Biochemist: What are we looking at, and what are the two chains?

Structural biologist: The target is the Ska2 N-terminal domain-containing protein from Cucujiformia, possibly one domain of it. Ska2 belongs to a complex that helps chromosomes hold on to spindle microtubules.
The target chain reads: MKAEMEQAVEDLESKMKQTDERMDTLALQVSNIEDDLFSESGEQVEVNVLLKSVGEVRDNYQNLRKELMEVQDLQKQLSTSLHTQLTLMQTQFKMLKEKLPQPPKKQDGQASGNCRNGSATSDK
The starting binder, a 73-residue minibinder, reads: NSDDDDDDELAEKLAAADAAFEEFKASVTRVLATNMRIRNNGEYTEEGGEEIKEAHDENVEAARRFQEAVERL

Modelled complex:
């Protein structure tokens, strides 16, 4: 039970790190494409050079879409992992609480029944 | 004597574990909501990356605090 929680925390951390690394890579790729789109272009150029530049932008965009789909797939895997970890931890926690020596059940020393004792005057 | 202190200590540890679990659940919600916003809005940017990284770090830390609270039971 405790070992299962430790494993769950480790799996969560590993998944988060994997996702963070891919997100960082994707953000850099987006920034590089933005730089290509806004690179200074004050020169007049021949149509052939312009078409080459458009082709490079298109190729970078297609690569970005591929990386985006891979990151989005990781986000879905992360969502599934989070739901699984939440369910696991909730179940383990409930089972642990059931095994603890708790007196919240029907004890003669209960506190929530004040109305019963309060309405009973002494039998004197 | 110390018998009542033992019951009080267990109750405090259970309350701490319950609170840590609620923090963990809230952190899961924040990660899921942040991921959904990034995906829906195309916020695959340095700012989006930092935001989700912060949510991930909070989620892992909350999970660790919950694990530690459970271990103290």
């Amino acid at each position: 039970m405790k070992a299962e929680m430790e494993q769950a925390v480790e799996d969560l951390e590993s998944k988060m790190k994997q996702t963070d690394e891919r997100m960082d890579t994707l953000a850099l790729q987006v920034s590089n494409i933005e730089d290509d789109l806004f690179s200074e272009s004050g020169e007049q150029v021949e149509v052939n050079v312009l078409l080459k530049s458009v082709g490079e932008v298109r190729d970078n965009y297609q690569n970005l879409r591929k990386e985006l789909m891979e990151v989005q797939d990781l986000q879905k895997q992360l969502s599934t992992s989070l739901h699984t970890q939440l369910t696991l931890m909730q179940t383990q926690f409930k089972m642990l609480k059931e095994k603890l020596p708790q007196p919240p059940k029907k004890q003669d020393g209960q506190a929530s029944g004040n109305c019963r004792n309060g309405s009973a005057t002494s039998d004197k | 004597n110390s018998d009542d202190d033992d019951d009080d200590e267990l109750a405090e540890k259970l309350a701490a574990a319950d609170a840590a679990f609620e923090e963990f659940k809230a952190s899961v919600t924040r990660v899921l909501a942040t991921n959904m916003r990034i995906r829906n809005n195309g916020e695959y940017t340095e700012e989006g990356g930092e935001e989700i990284k912060e949510a991930h770090d909070e989620n892992v830390e909350a999970a660790r605090r919950f694990q530690e609270a459970v271990e103290r039971l």

Biochemist: What does the site offer?

Structural biologist: Two stretches of target helix, roughly Lys2 to Asp20 and Leu68 to Lys97, plus a loop from Leu100 to Pro104. Leucines, methionines and Phe93 make it greasy, while glutamates, lysines and glutamines add charge and polarity. The binder lays two helices and their connecting loop across it. Both the structures and the effects we discuss are a model's computations, and no experiment has confirmed them.

Biochemist: Start with F21I. Phe21, on the binder's first helix, lies against the target's Leu86, Met89, Gln90 and Phe93. Is the mutant predicted to be a stronger binder?

Structural biologist: No, it is predicted to bind about as well, so the parent stays. Ile21 loses Leu86 but keeps the other three contacts. Probably one greasy side chain substitutes adequately for another here.

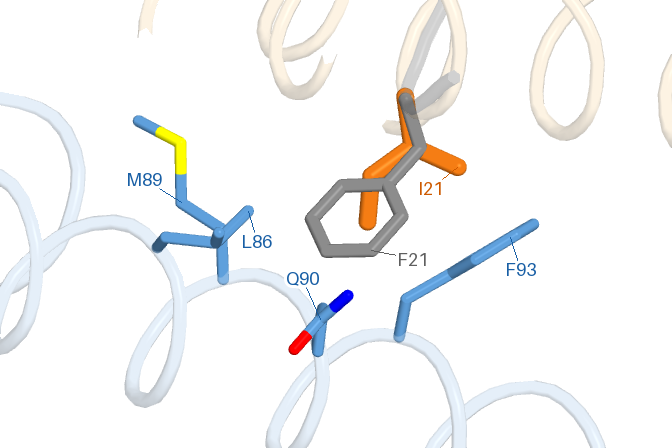
F21I in close-up, old side chain gray and new one orange, with the target's Leu86, Met89, Gln90 and Phe93 in blue. The close-ups each come from a single predicted structure, whose polar contacts are dashed; the text counts only contacts that most of the models share.

Biochemist: Next, L10F/R64Y/F66Y. Leu10 only grazes the target's Leu100 and Pro101, Arg64 forms a salt bridge with Glu13, and Phe66 sits on Met5, Met89 and Phe93. Does this mutant retain less predicted affinity than the parent?

Structural biologist: Yes, it is predicted to retain less, and it is dropped. Yet Phe10 now rests on Leu100 and Gln102, Tyr64 reaches Val9 and hydrogen-bonds to Glu13, and Tyr66 adds a hydrogen bond to the backbone of Met89. One possible cost is the lost positive charge facing Glu13, but the three mutations can't be separated.

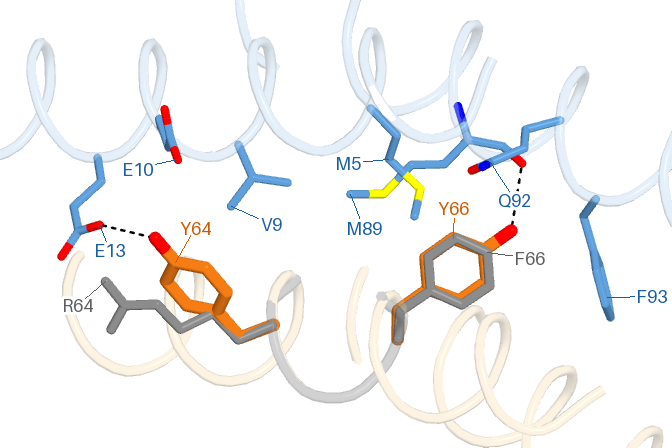
F66Y and R64Y in close-up, with the target's Met5, Val9, Glu10, Glu13, Met89, Gln92 and Phe93.

Biochemist: I was wondering whether you might tell me if G49F/R64K/V70T is predicted to make this a weaker binder. Gly49 hardly meets the target's Met23, Arg64 pairs with Glu13, and Val70 lies on Met5, Phe93 and Leu96.

Structural biologist: Not weaker, just equivalent, by prediction; the parent is unchanged. Phe49 gains Met23, Leu26 and Ala27, Lys64 keeps the salt bridge, and Thr70 gives up only Met5. The contacts gained and lost may roughly cancel.

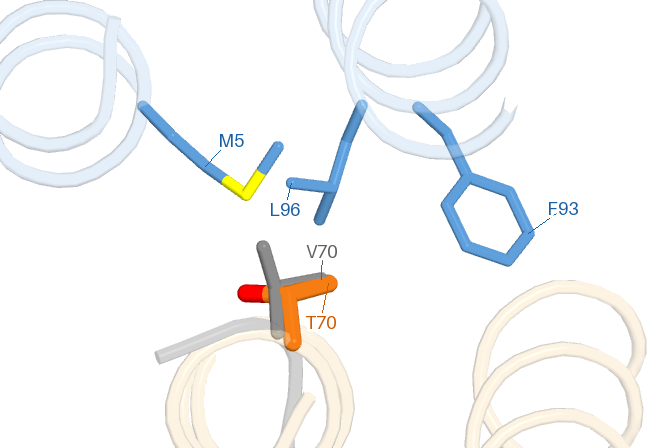
V70T in close-up, with the target's Met5, Phe93 and Leu96.

Biochemist: Good or bad for predicted binding: D18F/R39Y/H56V? Asp18 touches the target's Phe93 and forms a salt bridge with Lys97. Arg39 lies on Gln72. His56, on the second helix, touches Met16, Thr19 and Leu78 and hydrogen-bonds to Asp20.

Structural biologist: Bad, by a large margin, in the prediction. The model finds no pose it trusts, so there are no new contacts to read. Phe18 cannot pair with Lys97, and Val56 cannot hydrogen-bond through its side chain; either loss may contribute. The parent stands.

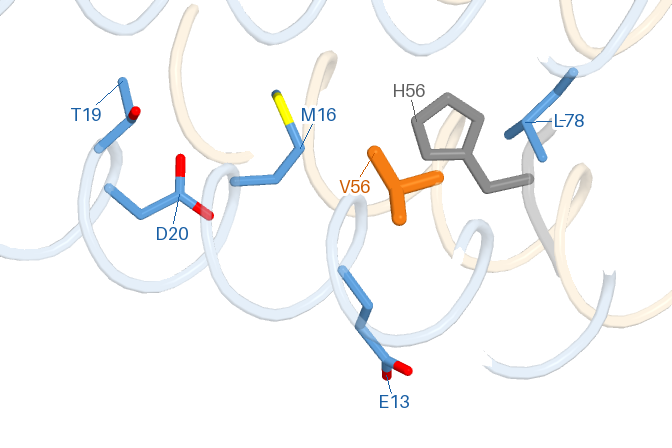
H56V in close-up, with the target's Glu13, Met16, Thr19, Asp20 and Leu78.

Biochemist: Now F24Y/E46R/N59H. Phe24 rests on the target's Leu86 and Met89, Glu46 scarcely meets Ala27, and Asn59 touches Met16. Is the mutant predicted to be a stronger binder?

Structural biologist: Yes, stronger, by prediction, and all three mutations carry forward into a new parent. Tyr24 keeps Leu86 and Met89 and adds contact and a hydrogen bond with Gln85. His59 leaves Met16 for Leu82 and also hydrogen-bonds to Gln85. Arg46 has no steady contact. The new polar partners for Gln85 may help, though the gain belongs to the set.

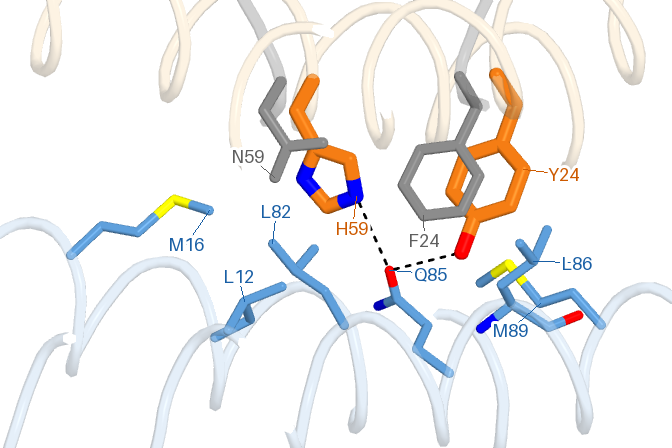
F24Y and N59H in close-up, with the target's Leu12, Met16, Leu82, Gln85, Leu86 and Met89.

Biochemist: On that parent, A17V. Ala17 touches the target's Phe93. Does the mutant retain less predicted affinity than the parent?

Structural biologist: No, it is predicted to hold more, so Val17 carries forward. It still sits on Phe93, while a few contacts elsewhere drop out. A larger nonpolar side chain probably covers that ring better, and here the mutation stands alone.

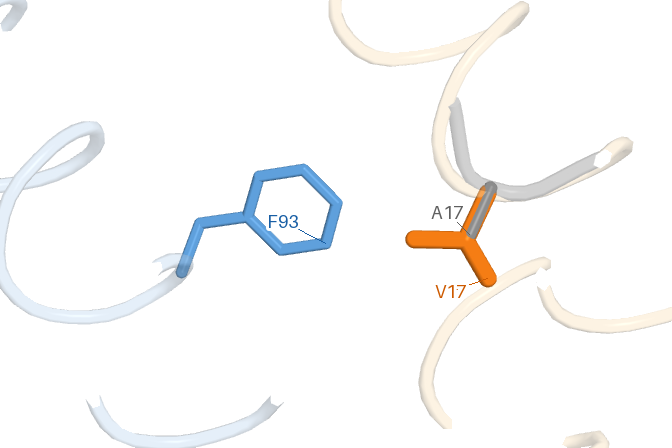
A17V in close-up, the old binder laid onto the new pose, with the target's Phe93.

Biochemist: I was wondering whether you might tell me if D7S/H56F is predicted to weaken the binder. Asp7 just reaches the target's Pro104, and His56 now lies against Met5 and Val9.

Structural biologist: Yes, a much weaker binder, by prediction, so the parent stays. The pose shifts: Phe56 meets Leu12, Glu13 and Met16 instead, and Ser7 still only skims the loop prolines. Phe56 lacks histidine's polar groups, which may matter beside charged residues.

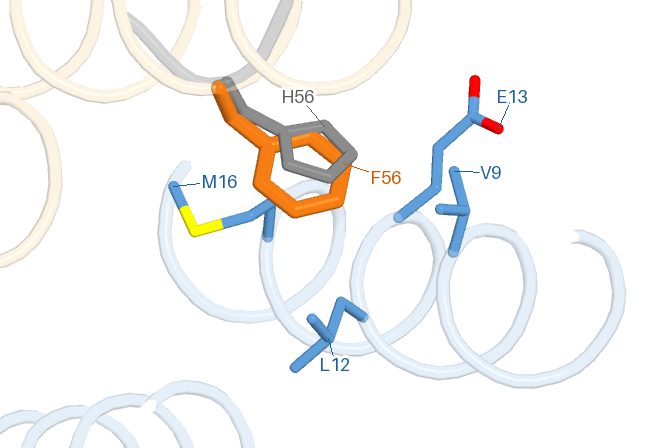
H56F in close-up, the old binder laid onto the new pose, with the target's Val9, Leu12, Glu13 and Met16.

Biochemist: Then D7S alone, with Asp7 still only brushing the target's Pro104. Good or bad for predicted binding?

Structural biologist: Neither good nor bad, by prediction, and the parent is kept. Ser7 has no steady contact, so little was there to lose. This also suggests that H56F, alone or combined with D7S, accounts for the previous drop.

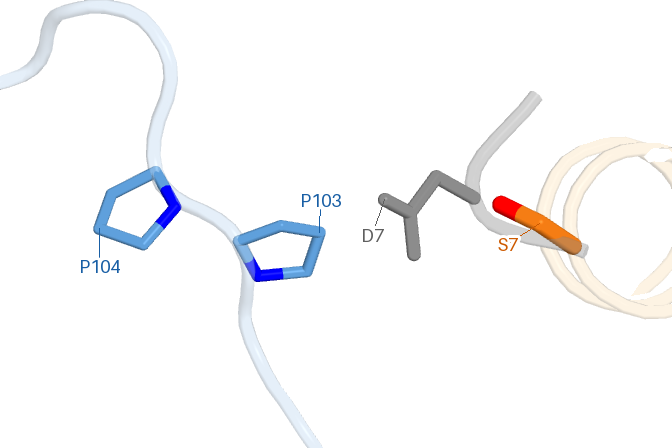
D7S in close-up, with the target's Pro103 and Pro104.

Biochemist: V28I/F66W: Val28 sits on the target's Leu82, and Phe66 on Met89 and Phe93. Is the mutant predicted to be a stronger binder?

Structural biologist: No, it's predicted to be a much weaker one, and it is set aside. No trustworthy pose emerges, so the contacts can't explain why. Both new side chains are larger, and the extra bulk may not fit.

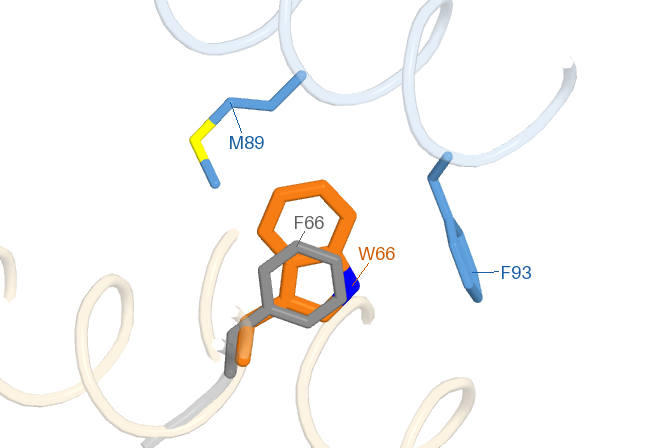
F66W in close-up, the mutant laid onto the earlier design's pose, with the target's Met89 and Phe93.

Biochemist: R39N/E47I/F66M, then. Arg39 lies on the target's Gln72, Glu47 sits near the like-charged Asp20, and Phe66 covers Met89 and Phe93. Does this mutant retain less predicted affinity than the parent?

Structural biologist: Yes, far less, by prediction; the parent remains. Asn39 only skims Gln72 and Gln75, and neither Ile47 nor Met66 makes steady contact. Losing the aromatic ring at 66 is a plausible cause, but the three changes came together.

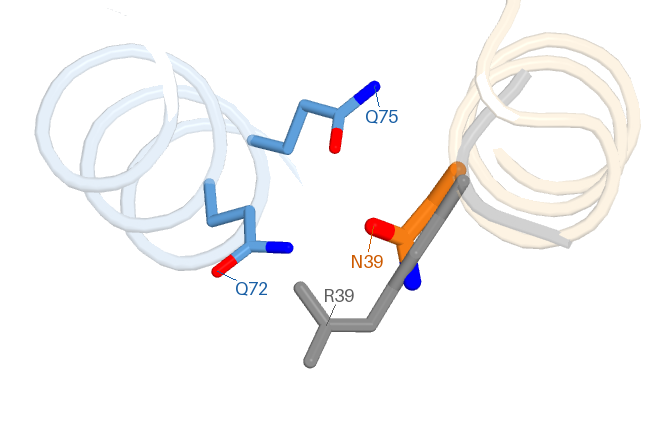
R39N in close-up, with the target's Gln72 and Gln75.

Biochemist: I was wondering whether you might tell me if Y24Q/L32R is predicted to make a weaker binder. Tyr24 hydrogen-bonds to the target's Gln85 and covers Leu86 and Met89; Leu32 lies on Ser79, Leu82 and His83.

Structural biologist: Yes, much weaker, by prediction, and it goes no further. Gln24 keeps only Met89 and Arg32 only Leu82. The pose shifts, and Asp18 loses its salt bridge with Lys97. Putting a charge against Leu82 is probably unfavorable, though Y24Q may share the blame.

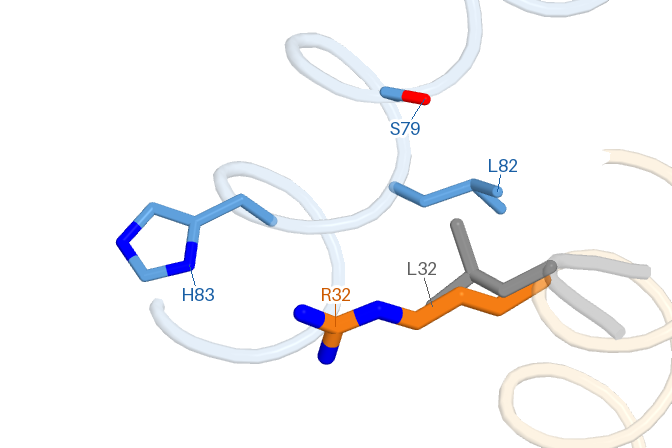
L32R in close-up, with the target's Ser79, Leu82 and His83.

Biochemist: Good or bad for predicted binding: Y44T? Tyr44, in the binder's connecting loop, covers the target's Leu68 and Val71 and hydrogen-bonds to Gln72 and Gln75.

Structural biologist: Bad, and severely so, by prediction, so Tyr44 stays. Thr44 holds no steady contact and the pose shifts. Threonine is probably too small to replace both the ring's greasy cover and its polar contacts.

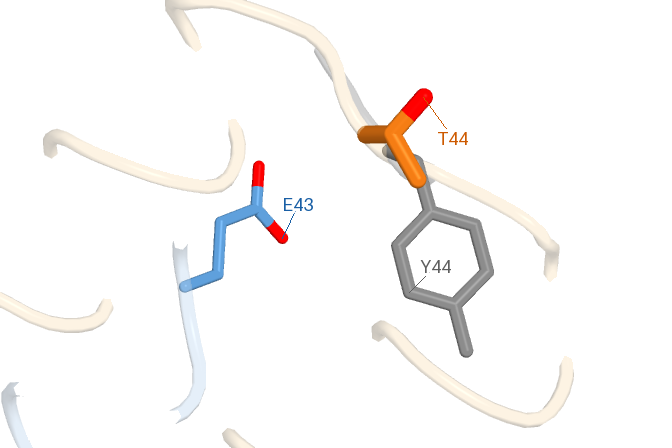
Y44T in close-up, the old binder laid onto the new pose, with the target's Glu43.

Biochemist: K53R/H56Y: Lys53 touches the target's Glu13, and His56 lies on Met5 and Val9. Is the mutant predicted to be a stronger binder?

Structural biologist: Yes, stronger, by prediction, and both mutations enter the parent. Arg53 forms salt bridges with Glu6 and Glu13 and touches Val9. Tyr56 keeps Met5 and Val9 and adds Glu6. Positive charge facing two glutamates is a likely benefit, but the two mutations can't be ranked.

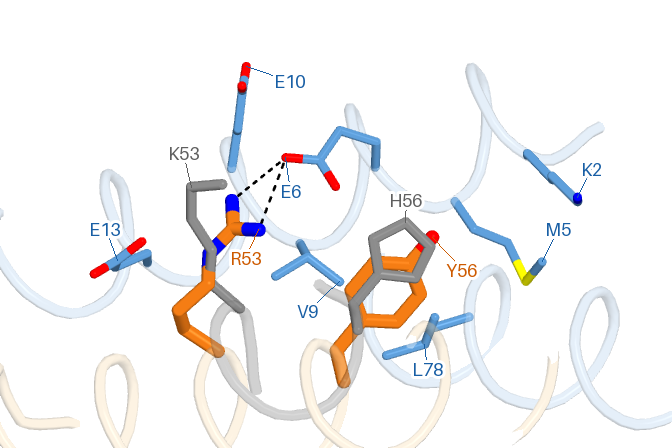
H56Y and K53R in close-up, with the target's Lys2, Met5, Glu6, Val9, Glu10, Glu13 and Leu78.

Biochemist: T29A/M36Q changes two first-helix residues with no steady target contact. Does the mutant retain less predicted affinity than the parent?

Structural biologist: No, it is predicted to retain the same, and the parent is unchanged. Ala29 and Gln36 make no steady contact either, so the interface has little reason to respond.

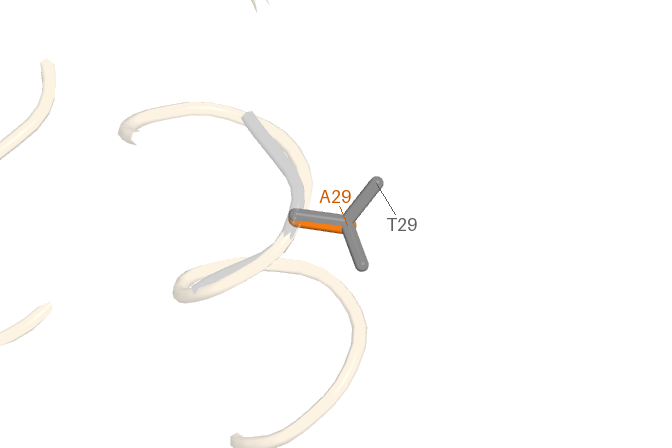
T29A in close-up, with no target residue near enough to be drawn.

Biochemist: I was wondering whether you might tell me if D5Q/Y56I is predicted to weaken the binder. Asp5 has no steady contact, while Tyr56 touches the target's Met5, Glu6 and Val9.

Structural biologist: Yes, a much weaker binder, by prediction, so Tyr56 is kept. Gln5 still touches nothing steadily, Ile56 keeps only Val9, and the pose shifts. Losing the polar aromatic side chain at 56 is the likelier cause, though D5Q wasn't tried alone.

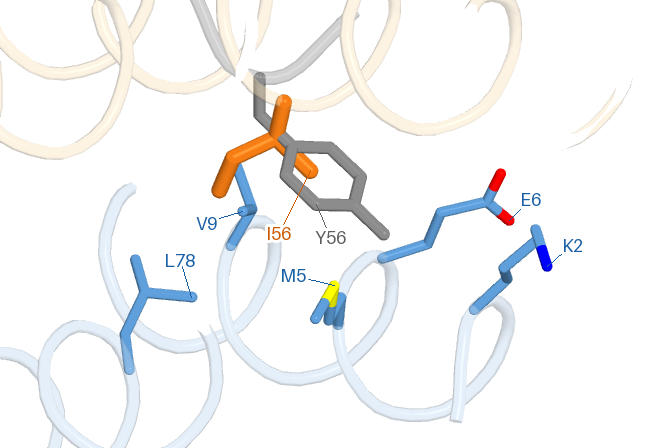
Y56I in close-up, with the target's Lys2, Met5, Glu6, Val9 and Leu78.

Biochemist: Good or bad for predicted binding: D7P/I52L? Asp7 grazes the target's Pro103 and Pro104, and Ile52 makes slight contact with Val9, Leu12 and Leu78.

Structural biologist: Neither good nor bad, by prediction; the parent holds. Pro7 loses its faint contact, while Leu52 settles on Leu12 and Leu78. Swapping one greasy residue for another of equal size probably changes little.

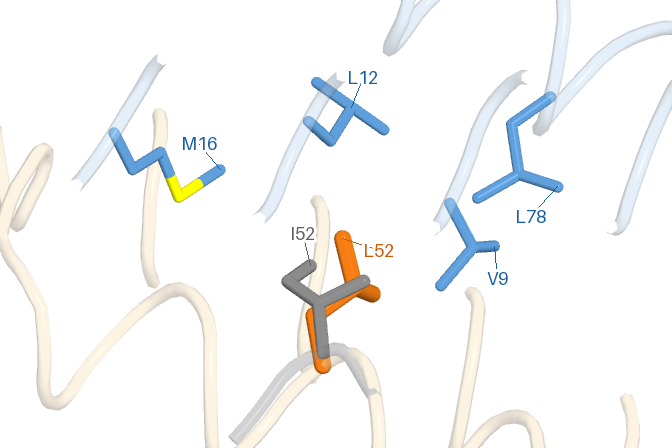
I52L in close-up, with the target's Val9, Leu12, Met16 and Leu78.

Biochemist: D4L/E43D: Asp4 has no steady contact, and the binder's Glu43 barely meets the target's Met16. Is the mutant predicted to be a stronger binder?

Structural biologist: No, it's predicted to bind about as well, and the parent is retained. Leu4 still finds no steady contact, and Asp43, with the same charge, still barely meets Met16. Neither site seems to carry much of the interface.

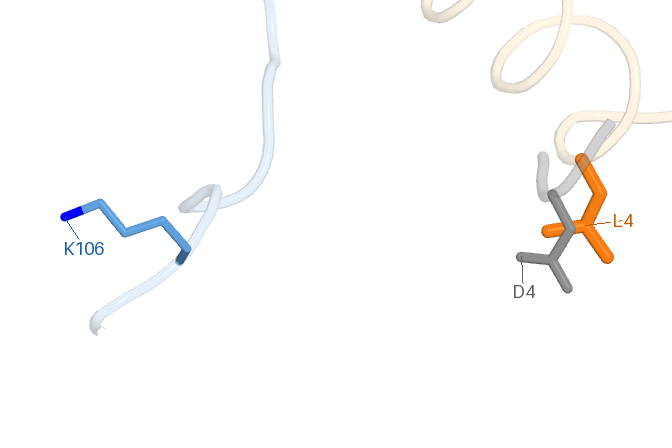
D4L in close-up, with the target's Lys106.

Biochemist: Which design stands at the end?

Structural biologist: The parent carrying A17V, F24Y, E46R, K53R, H56Y and N59H, predicted to bind far better than the start.
Its sequence reads: NSDDDDDDELAEKLAAVDAAFEEYKASVTRVLATNMRIRNNGEYTREGGEEIREAYDEHVEAARRFQEAVERL

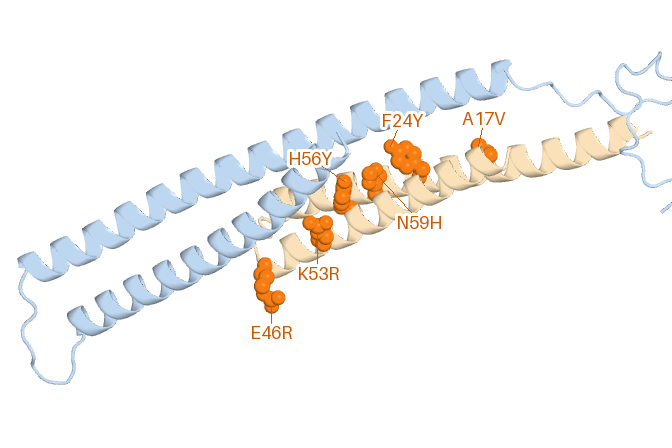
The whole final complex, target pale blue and binder pale orange, with side chains that differ from the start as orange spheres.

Biochemist: So what does this target want from a binder?

Structural biologist: The predictions favor a greasy first helix with polar side chains at chosen points. Val17 covers the target's Phe93, position 21 accepts Phe or Ile, and Leu32 suits the patch around Leu82. Tyr24 and His59 both hydrogen-bond to Gln85, and Asp18 pairs with Lys97. In the loop, Tyr44 has the clearest support, since changing it alone is predicted to be very costly.

Biochemist: And the second helix?

Structural biologist: Arg53 answers Glu6 and Glu13. At 56, Tyr looks best, while Val, Phe and Ile all appear in mutants with large predicted losses. Keep Phe at 66: Tyr, Trp and Met all came with losses, though never alone.

Biochemist: What should a designer avoid?

Structural biologist: Avoid putting a positive charge at 32, shrinking Tyr44, or trading Tyr56 for a purely greasy side chain. The evidence on 32 is shared with Y24Q. Changes at 4, 7, 29, 36 and 43, where contact is faint or absent, are predicted to matter little.